Antibody recognition of an HPr family phosphocarrier protein

An arginine, followed in its loop by a second arginine, marked one side of the site on the HPr family phosphocarrier protein from Pygmaiobacter massiliensis. Beside it lay strands bearing glutamates, threonines and a valine. The binder was an antibody Fv. All structures and binding effects described here were computed, and experiments would be needed to confirm them.

Target: MQQFSCTLADPEGLHARPAGKLVSLACSYASVIELHKAEKTANCRRLFALLSLCVRSGEPITFTAEGEDEEAAIAALRAFVLTLS

Starting design: VH: DVQLQESGPSLVKPSQTLSLTCSVTGDSIRNKKWSWIRKFPGNRLEYMGYVLSPAIKFYNPSLKSRISITRDTSKNQYYLDLNSVTTEDTATYYCANGMLDYWGQGTLVTVSA VL: DIVLTQSPATLSVTPGNSVSLSCRASQSVDRFLHWYQQKSHESPRLLIKYASTLESGIPSRFSGSGSGTDFTLSINSVETEDFGMYFCQQFDEQPRTFGGGTKLEIK

Binder residues carry HC for the heavy chain or LC for the light chain, and unprefixed residues belong to the target. Numbering runs sequentially along each chain, without an antibody numbering scheme.

In the starting model, LC Asp30, LC Asp92 and LC Glu93 formed salt bridges with the arginine pair, Arg45 and Arg46. Glu34 was held by HC Lys33, HC Tyr50 and LC Gln94, while LC Phe32 and LC Phe91 rested against Val32. Each variant was built on the best design so far, called the working design, and compared with it.

1. HC I56M + LC E93K gave a large predicted loss. HC Ile56 in CDR-H2 had lain against His36 and Thr62, and LC Glu93 in CDR-L3 had paired with Arg46. The variant could not be placed reliably on the target. Repulsion between lysine and arginine was a plausible cause, though the methionine may have contributed.

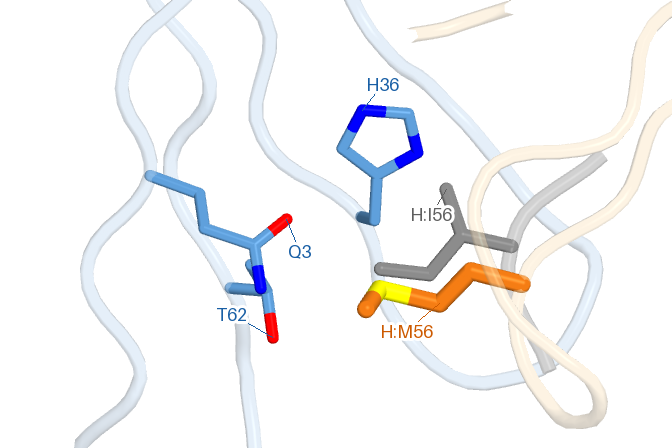
HC I56M is shown near Gln3, His36 and Thr62, with the old side chain gray, the new one orange and target residues blue, as in all close-ups. These views use one predicted model apiece and draw its polar contacts as dashes; only those that persist from model to model count as bonds in the text.

2. HC K33R + LC V29M came out far behind in the prediction, with no dependable binding geometry. HC Lys33 in CDR-H1 had linked Glu34 and Thr64, whereas LC Val29 had made no consistent target contact. Arginine kept the charge, but its broader tip may have fitted poorly, or the methionine may have disturbed CDR-L1.

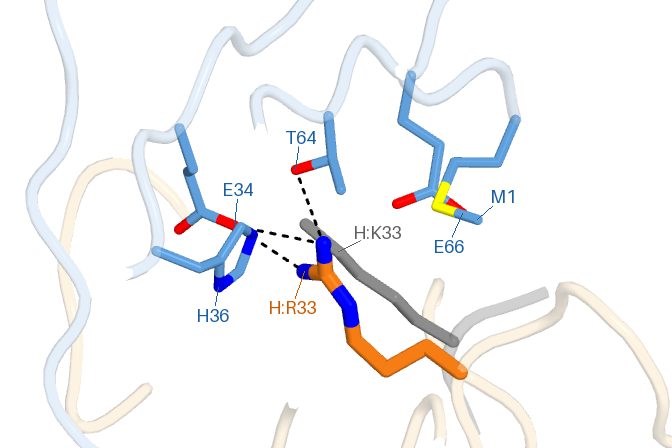
HC K33R is shown with Glu34, His36, Thr64 and Glu66.

3. LC F32Y + LC D92E left predicted binding about unchanged. LC Tyr32 in CDR-L1 preserved the ring's contacts with Ala30, Val32 and Arg45 and added hydrogen bonds to the backbone of Tyr29 and Ala30. LC Glu92 in CDR-L3 retained the salt bridges to Arg45 and Arg46. The added contacts brought no evident benefit, and neither mutation was kept.

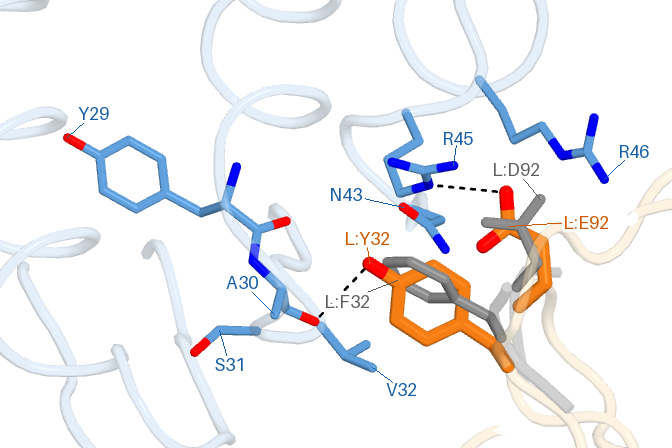
LC F32Y + LC D92E is shown with Tyr29, Ala30, Val32, Asn43, Arg45 and Arg46.

4. With HC I56T + LC F32W, the predicted loss was large and the complex uncertain. Threonine offered less nonpolar surface than HC Ile56 had presented to His36 and Thr62. Tryptophan may also have been too wide for the place LC Phe32 had occupied among Ala30, Val32 and Arg45.

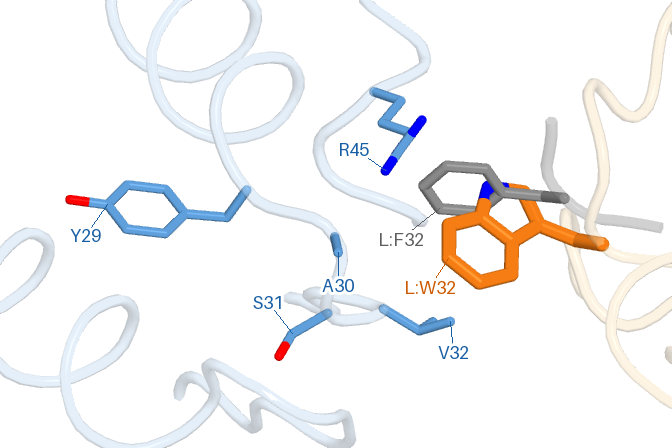
LC F32W is shown with Ala30, Val32 and Arg45.

5. HC M99R + LC D92W fell far behind in the prediction and yielded no trustworthy model of the complex. HC Met99 in CDR-H3 had touched Val32 and Glu66, and LC Asp92 had engaged Arg45 and Arg46. Trading that carboxylate for a bulky neutral ring was probably costly, and any attraction between HC Arg99 and Glu66 did not rescue the variant.

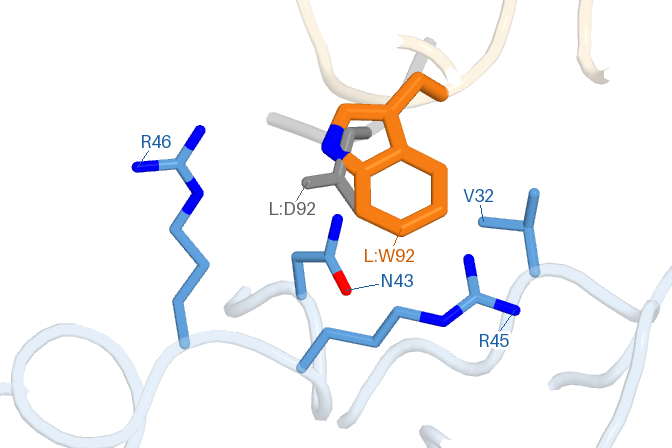
LC D92W is shown with Val32, Asn43, Arg45 and Arg46.

6. A large predicted loss followed HC L52V + HC I56H, both in CDR-H2. HC Leu52 had contacted Met1, and HC Ile56 had covered His36 and Thr62. The variant's position on the target was unresolved, but a shorter valine and a polar histidine could each have weakened this nonpolar contact.

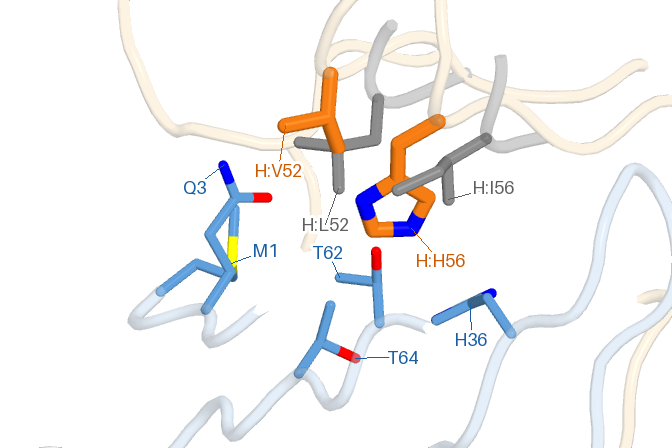
HC L52V + HC I56H is shown with Met1, His36, Thr62 and Thr64.

7. HC Y50W + LC K49Y produced a large predicted loss, again without a reliable complex. HC Tyr50 in CDR-H2 had donated a hydrogen bond to Glu34, while the framework residue LC Lys49 had only grazed Glu68. Exchanging the hydroxyl-bearing ring for a larger indole seemed the likelier cause, though the mutations were not separated.

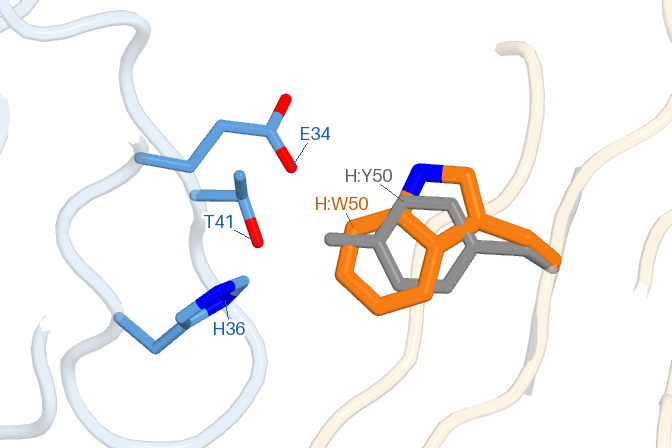
HC Y50W, with the variant laid onto the earlier design's pose, is shown with Glu34, His36 and Thr41.

8. LC S28Q + LC Q94K ended far behind in the prediction. LC Ser28 in CDR-L1 had made a backbone hydrogen bond with Arg46, and LC Gln94 in CDR-L3 had hydrogen-bonded to Glu34. No convincing arrangement emerged. Although lysine complements glutamate in charge, it may have been too long, or too near HC Lys33, which already paired with Glu34.

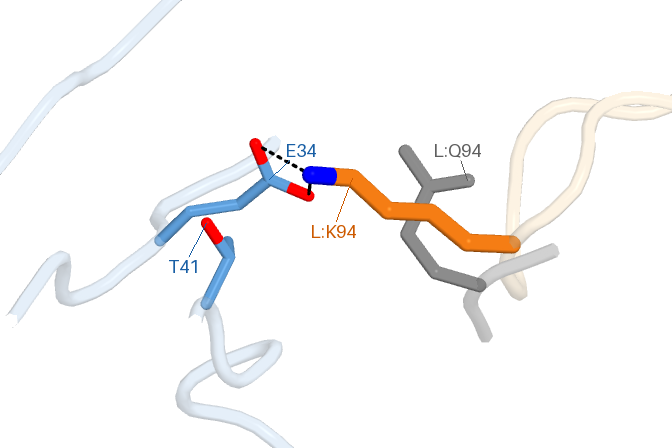
LC Q94K is shown with Glu34 and Thr41.

9. HC L52M gave a predicted gain. HC Met52 lay against Met1, as the leucine had. Elsewhere in CDR-H2, HC Ile56 gained contact with Thr64, and HC Lys57 met Glu39 in a salt bridge. The flexible, unbranched side chain perhaps let the loop settle more closely onto the target. This variant became the working design.

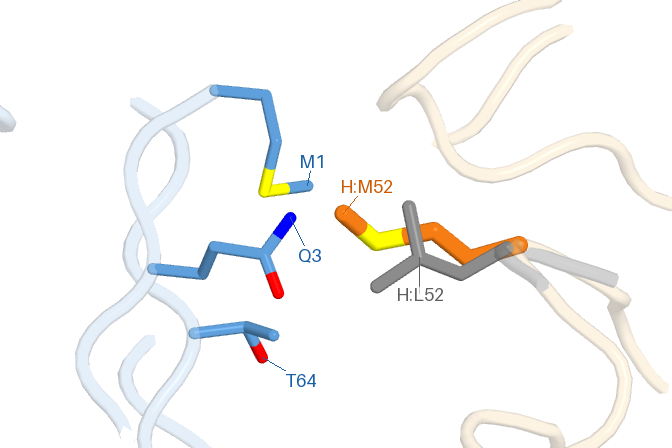
HC L52M is shown with Met1, Gln3 and Thr64.

10. LC F32I + LC D92L came out behind in the prediction. LC Ile32 touched Val32 but gave up the ring's contacts with Ala30 and Arg45. LC Leu92 kept the backbone hydrogen bond with Asn43 but could form no salt bridge to either arginine. A new pairing of HC Lys33 with Glu66 apparently did not compensate, and the working design stood.

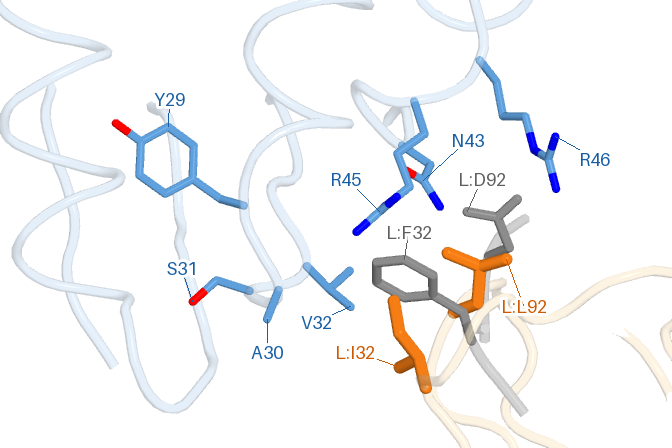
LC F32I + LC D92L is shown with Ala30, Val32, Asn43, Arg45 and Arg46.

11. HC G98N + LC E93D came out ahead in the prediction. HC Gly98 in CDR-H3 had scarcely reached Glu66, whereas HC Asn98 lay against it and formed a hydrogen bond. LC Asp93 preserved the salt bridge to Arg46 with a shorter side chain. The new amide contact was the more visible explanation, but the credit could not be divided. Both mutations were carried forward.

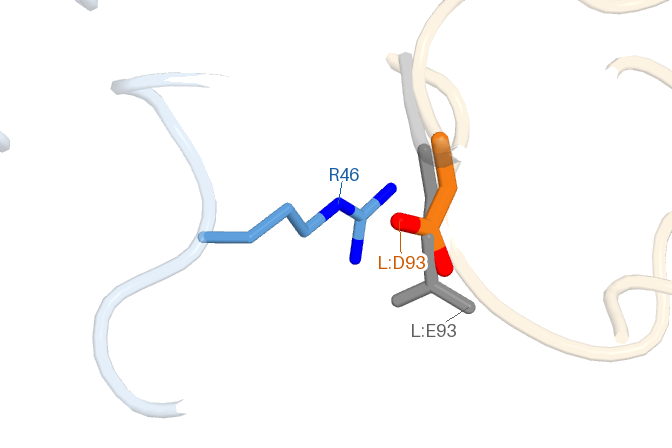
LC E93D is shown with Arg46.

12. For LC F32Y + LC Q94H, the result was a predicted gain. The hydroxyl of LC Tyr32 again reached the backbone of Tyr29 and Ala30, and LC His94 maintained the hydrogen bond to Glu34, although LC Asp30 lost its salt bridge with Arg45. The tyrosine had brought no net gain in variant 3, so the histidine or the changed surroundings may have mattered. Both mutations joined the working design.

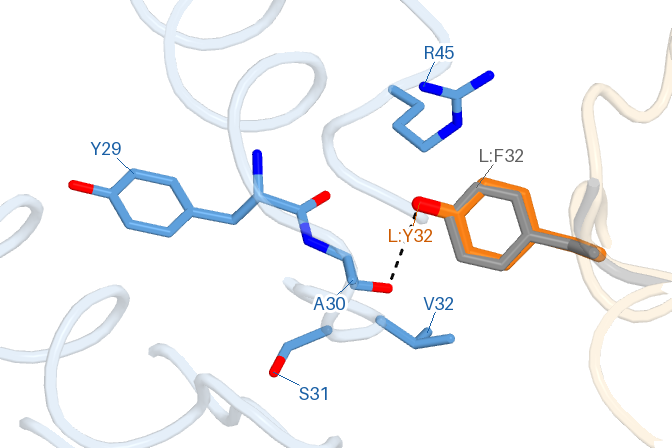
LC F32Y is shown with Tyr29, Ala30, Val32 and Arg45.

13. LC D92L alone caused a large predicted loss. Leucine still touched Arg45 and kept the backbone hydrogen bond with Asn43, but the salt bridges to Arg45 and Arg46 disappeared. LC Ser28 also let go of Arg46, and LC Asp30 of Arg45. Since leucine resembles aspartate in shape, this isolated change pointed to the negative charge as the feature that mattered.

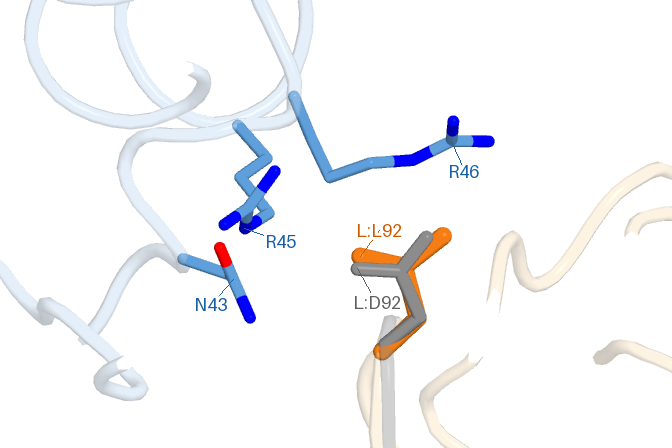
LC D92L is shown with Asn43, Arg45 and Arg46.

14. HC A55H finished about level in the prediction. Like the alanine before it, HC His55 in CDR-H2 only brushed Glu39. The position appeared to lie at the rim of the interface, where a larger side chain could be accommodated without adding anything. The alanine was retained.

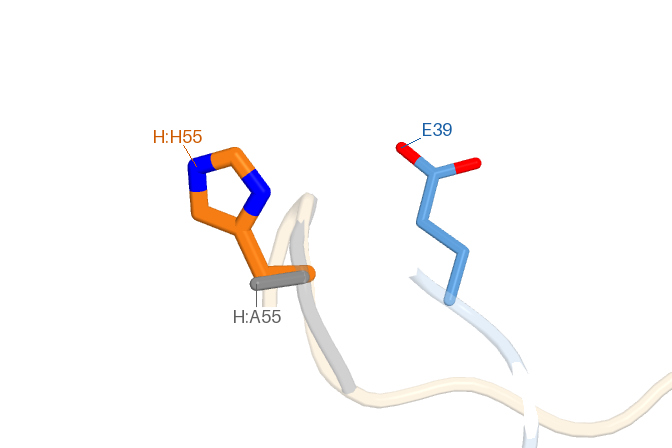
HC A55H is shown with Glu39.

15. HC K32W + LC H94L resulted in a predicted loss. HC Trp32 in CDR-H1 lay against Met1, which the lysine had hardly touched, but neighboring HC Asn31 lost its hydrogen bond to Gln3. LC Leu94 contacted Thr41 and Ala42 and no longer bonded to Glu34. The added nonpolar contacts, even with a restored salt bridge from LC Asp30 to Arg45, seemed a poor exchange for these hydrogen bonds.

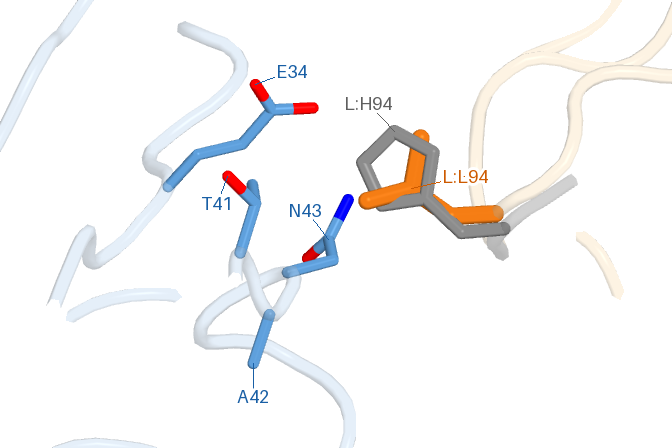
LC H94L is shown with Glu34, Thr41, Ala42 and Asn43.

16. The prediction put LC R31P + LC D92L far behind. LC Arg31 in CDR-L1 had rested on Ala30, whereas the proline only skimmed Arg45, and LC Tyr32 lost its hydrogen bond to the Tyr29 backbone. LC Leu92 touched the arginines without balancing their charge. Because that mutation had been enough for a large loss in variant 13, the proline's own effect remained unclear.

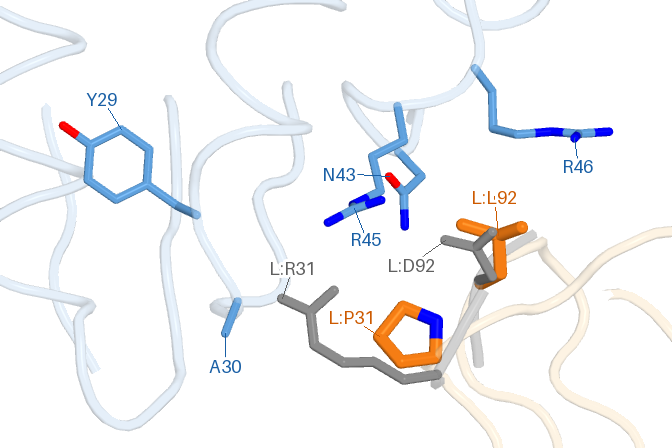
LC R31P + LC D92L is shown with Tyr29, Ala30, Asn43, Arg45 and Arg46.

17. HC M99Y + LC D93K led to a large predicted loss. HC Tyr99 made only marginal contact with Glu66, against which the methionine had lain. LC Lys93 replaced a salt bridge with a positive charge close to Arg46, and CDR-L1 lost contacts with Val32, Arg45 and Arg46. Repulsion was a likely contributor, consistent with variant 1, although neither variant tested the lysine alone.

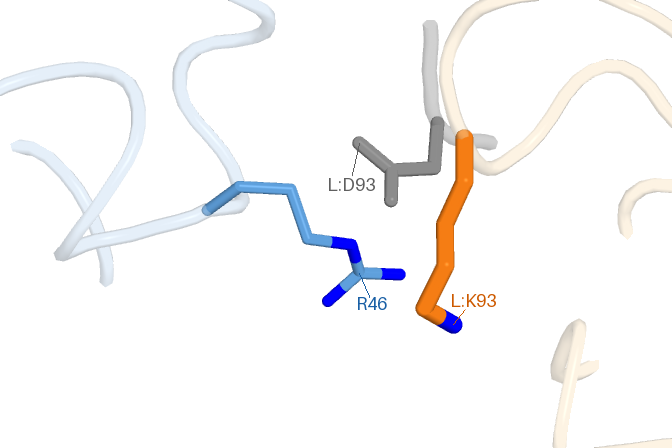
LC D93K is shown with Arg46.

18. HC Y50Q + HC A55F fell behind in the prediction. HC Gln50 scarcely met Glu34, and the tyrosine's hydrogen bond was gone. HC Phe55 only grazed Ala38 and Glu39, while HC Lys57 lost its hold on Glu39 and Thr41. Histidine had been tolerated in place of HC Ala55, which suggested that the shortened reach toward Glu34 was the main cost. The working design was unchanged.

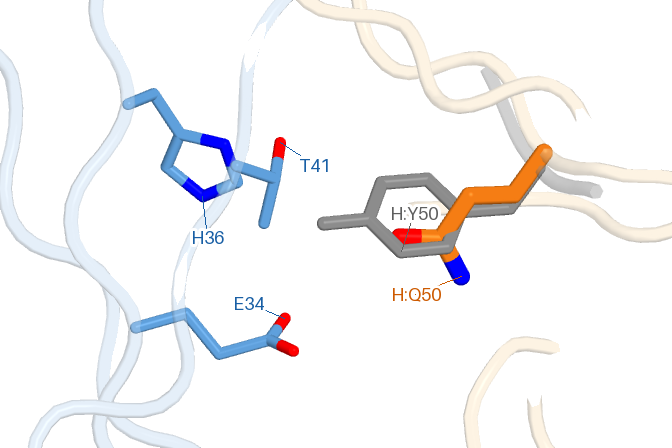
HC Y50Q is shown with Glu34, His36 and Thr41.

The best design overall was variant 12, which carried HC L52M + HC G98N + LC F32Y + LC E93D + LC Q94H. It showed a large predicted gain over the start, and its interface was modelled with confidence.

Final design: VH: DVQLQESGPSLVKPSQTLSLTCSVTGDSIRNKKWSWIRKFPGNRLEYMGYVMSPAIKFYNPSLKSRISITRDTSKNQYYLDLNSVTTEDTATYYCANNMLDYWGQGTLVTVSA VL: DIVLTQSPATLSVTPGNSVSLSCRASQSVDRYLHWYQQKSHESPRLLIKYASTLESGIPSRFSGSGSGTDFTLSINSVETEDFGMYFCQQFDDHPRTFGGGTKLEIK

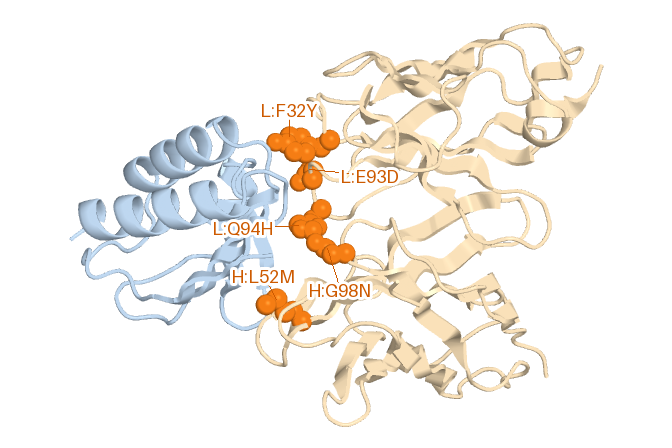
The whole final complex is shown with the target pale blue, the binder pale orange and the side chains that differ from the start as orange spheres.

The predictions favored acidic side chains in CDR-L3 facing Arg45 and Arg46. The firmest evidence concerned LC Asp92, where leucine alone was costly and glutamate was tolerated in a paired change. Aspartate or glutamate suited LC position 93. At Glu34, the favored partners were HC Lys33 and the hydrogen-bonding side chains of HC Tyr50 and LC His94. Next to these polar contacts, LC Tyr32 and LC Phe91 supplied aromatic surface for Val32, with the tyrosine also bonding to the target's loop backbone.

On the heavy chain, the predictions favored flexible HC Met52 against Met1, the only mutation to give a gain by itself. The best design also placed the amide of HC Asn98 and the chain of HC Met99 at Glu66, and kept branched, nonpolar HC Ile56 against His36 and Thr62. The changes to avoid, inferred mostly from paired mutations, were nonpolar or positive replacements for the acids facing the arginines, tryptophan in place of the contacting aromatic rings, and any exchange that removed a hydrogen bond to Glu34.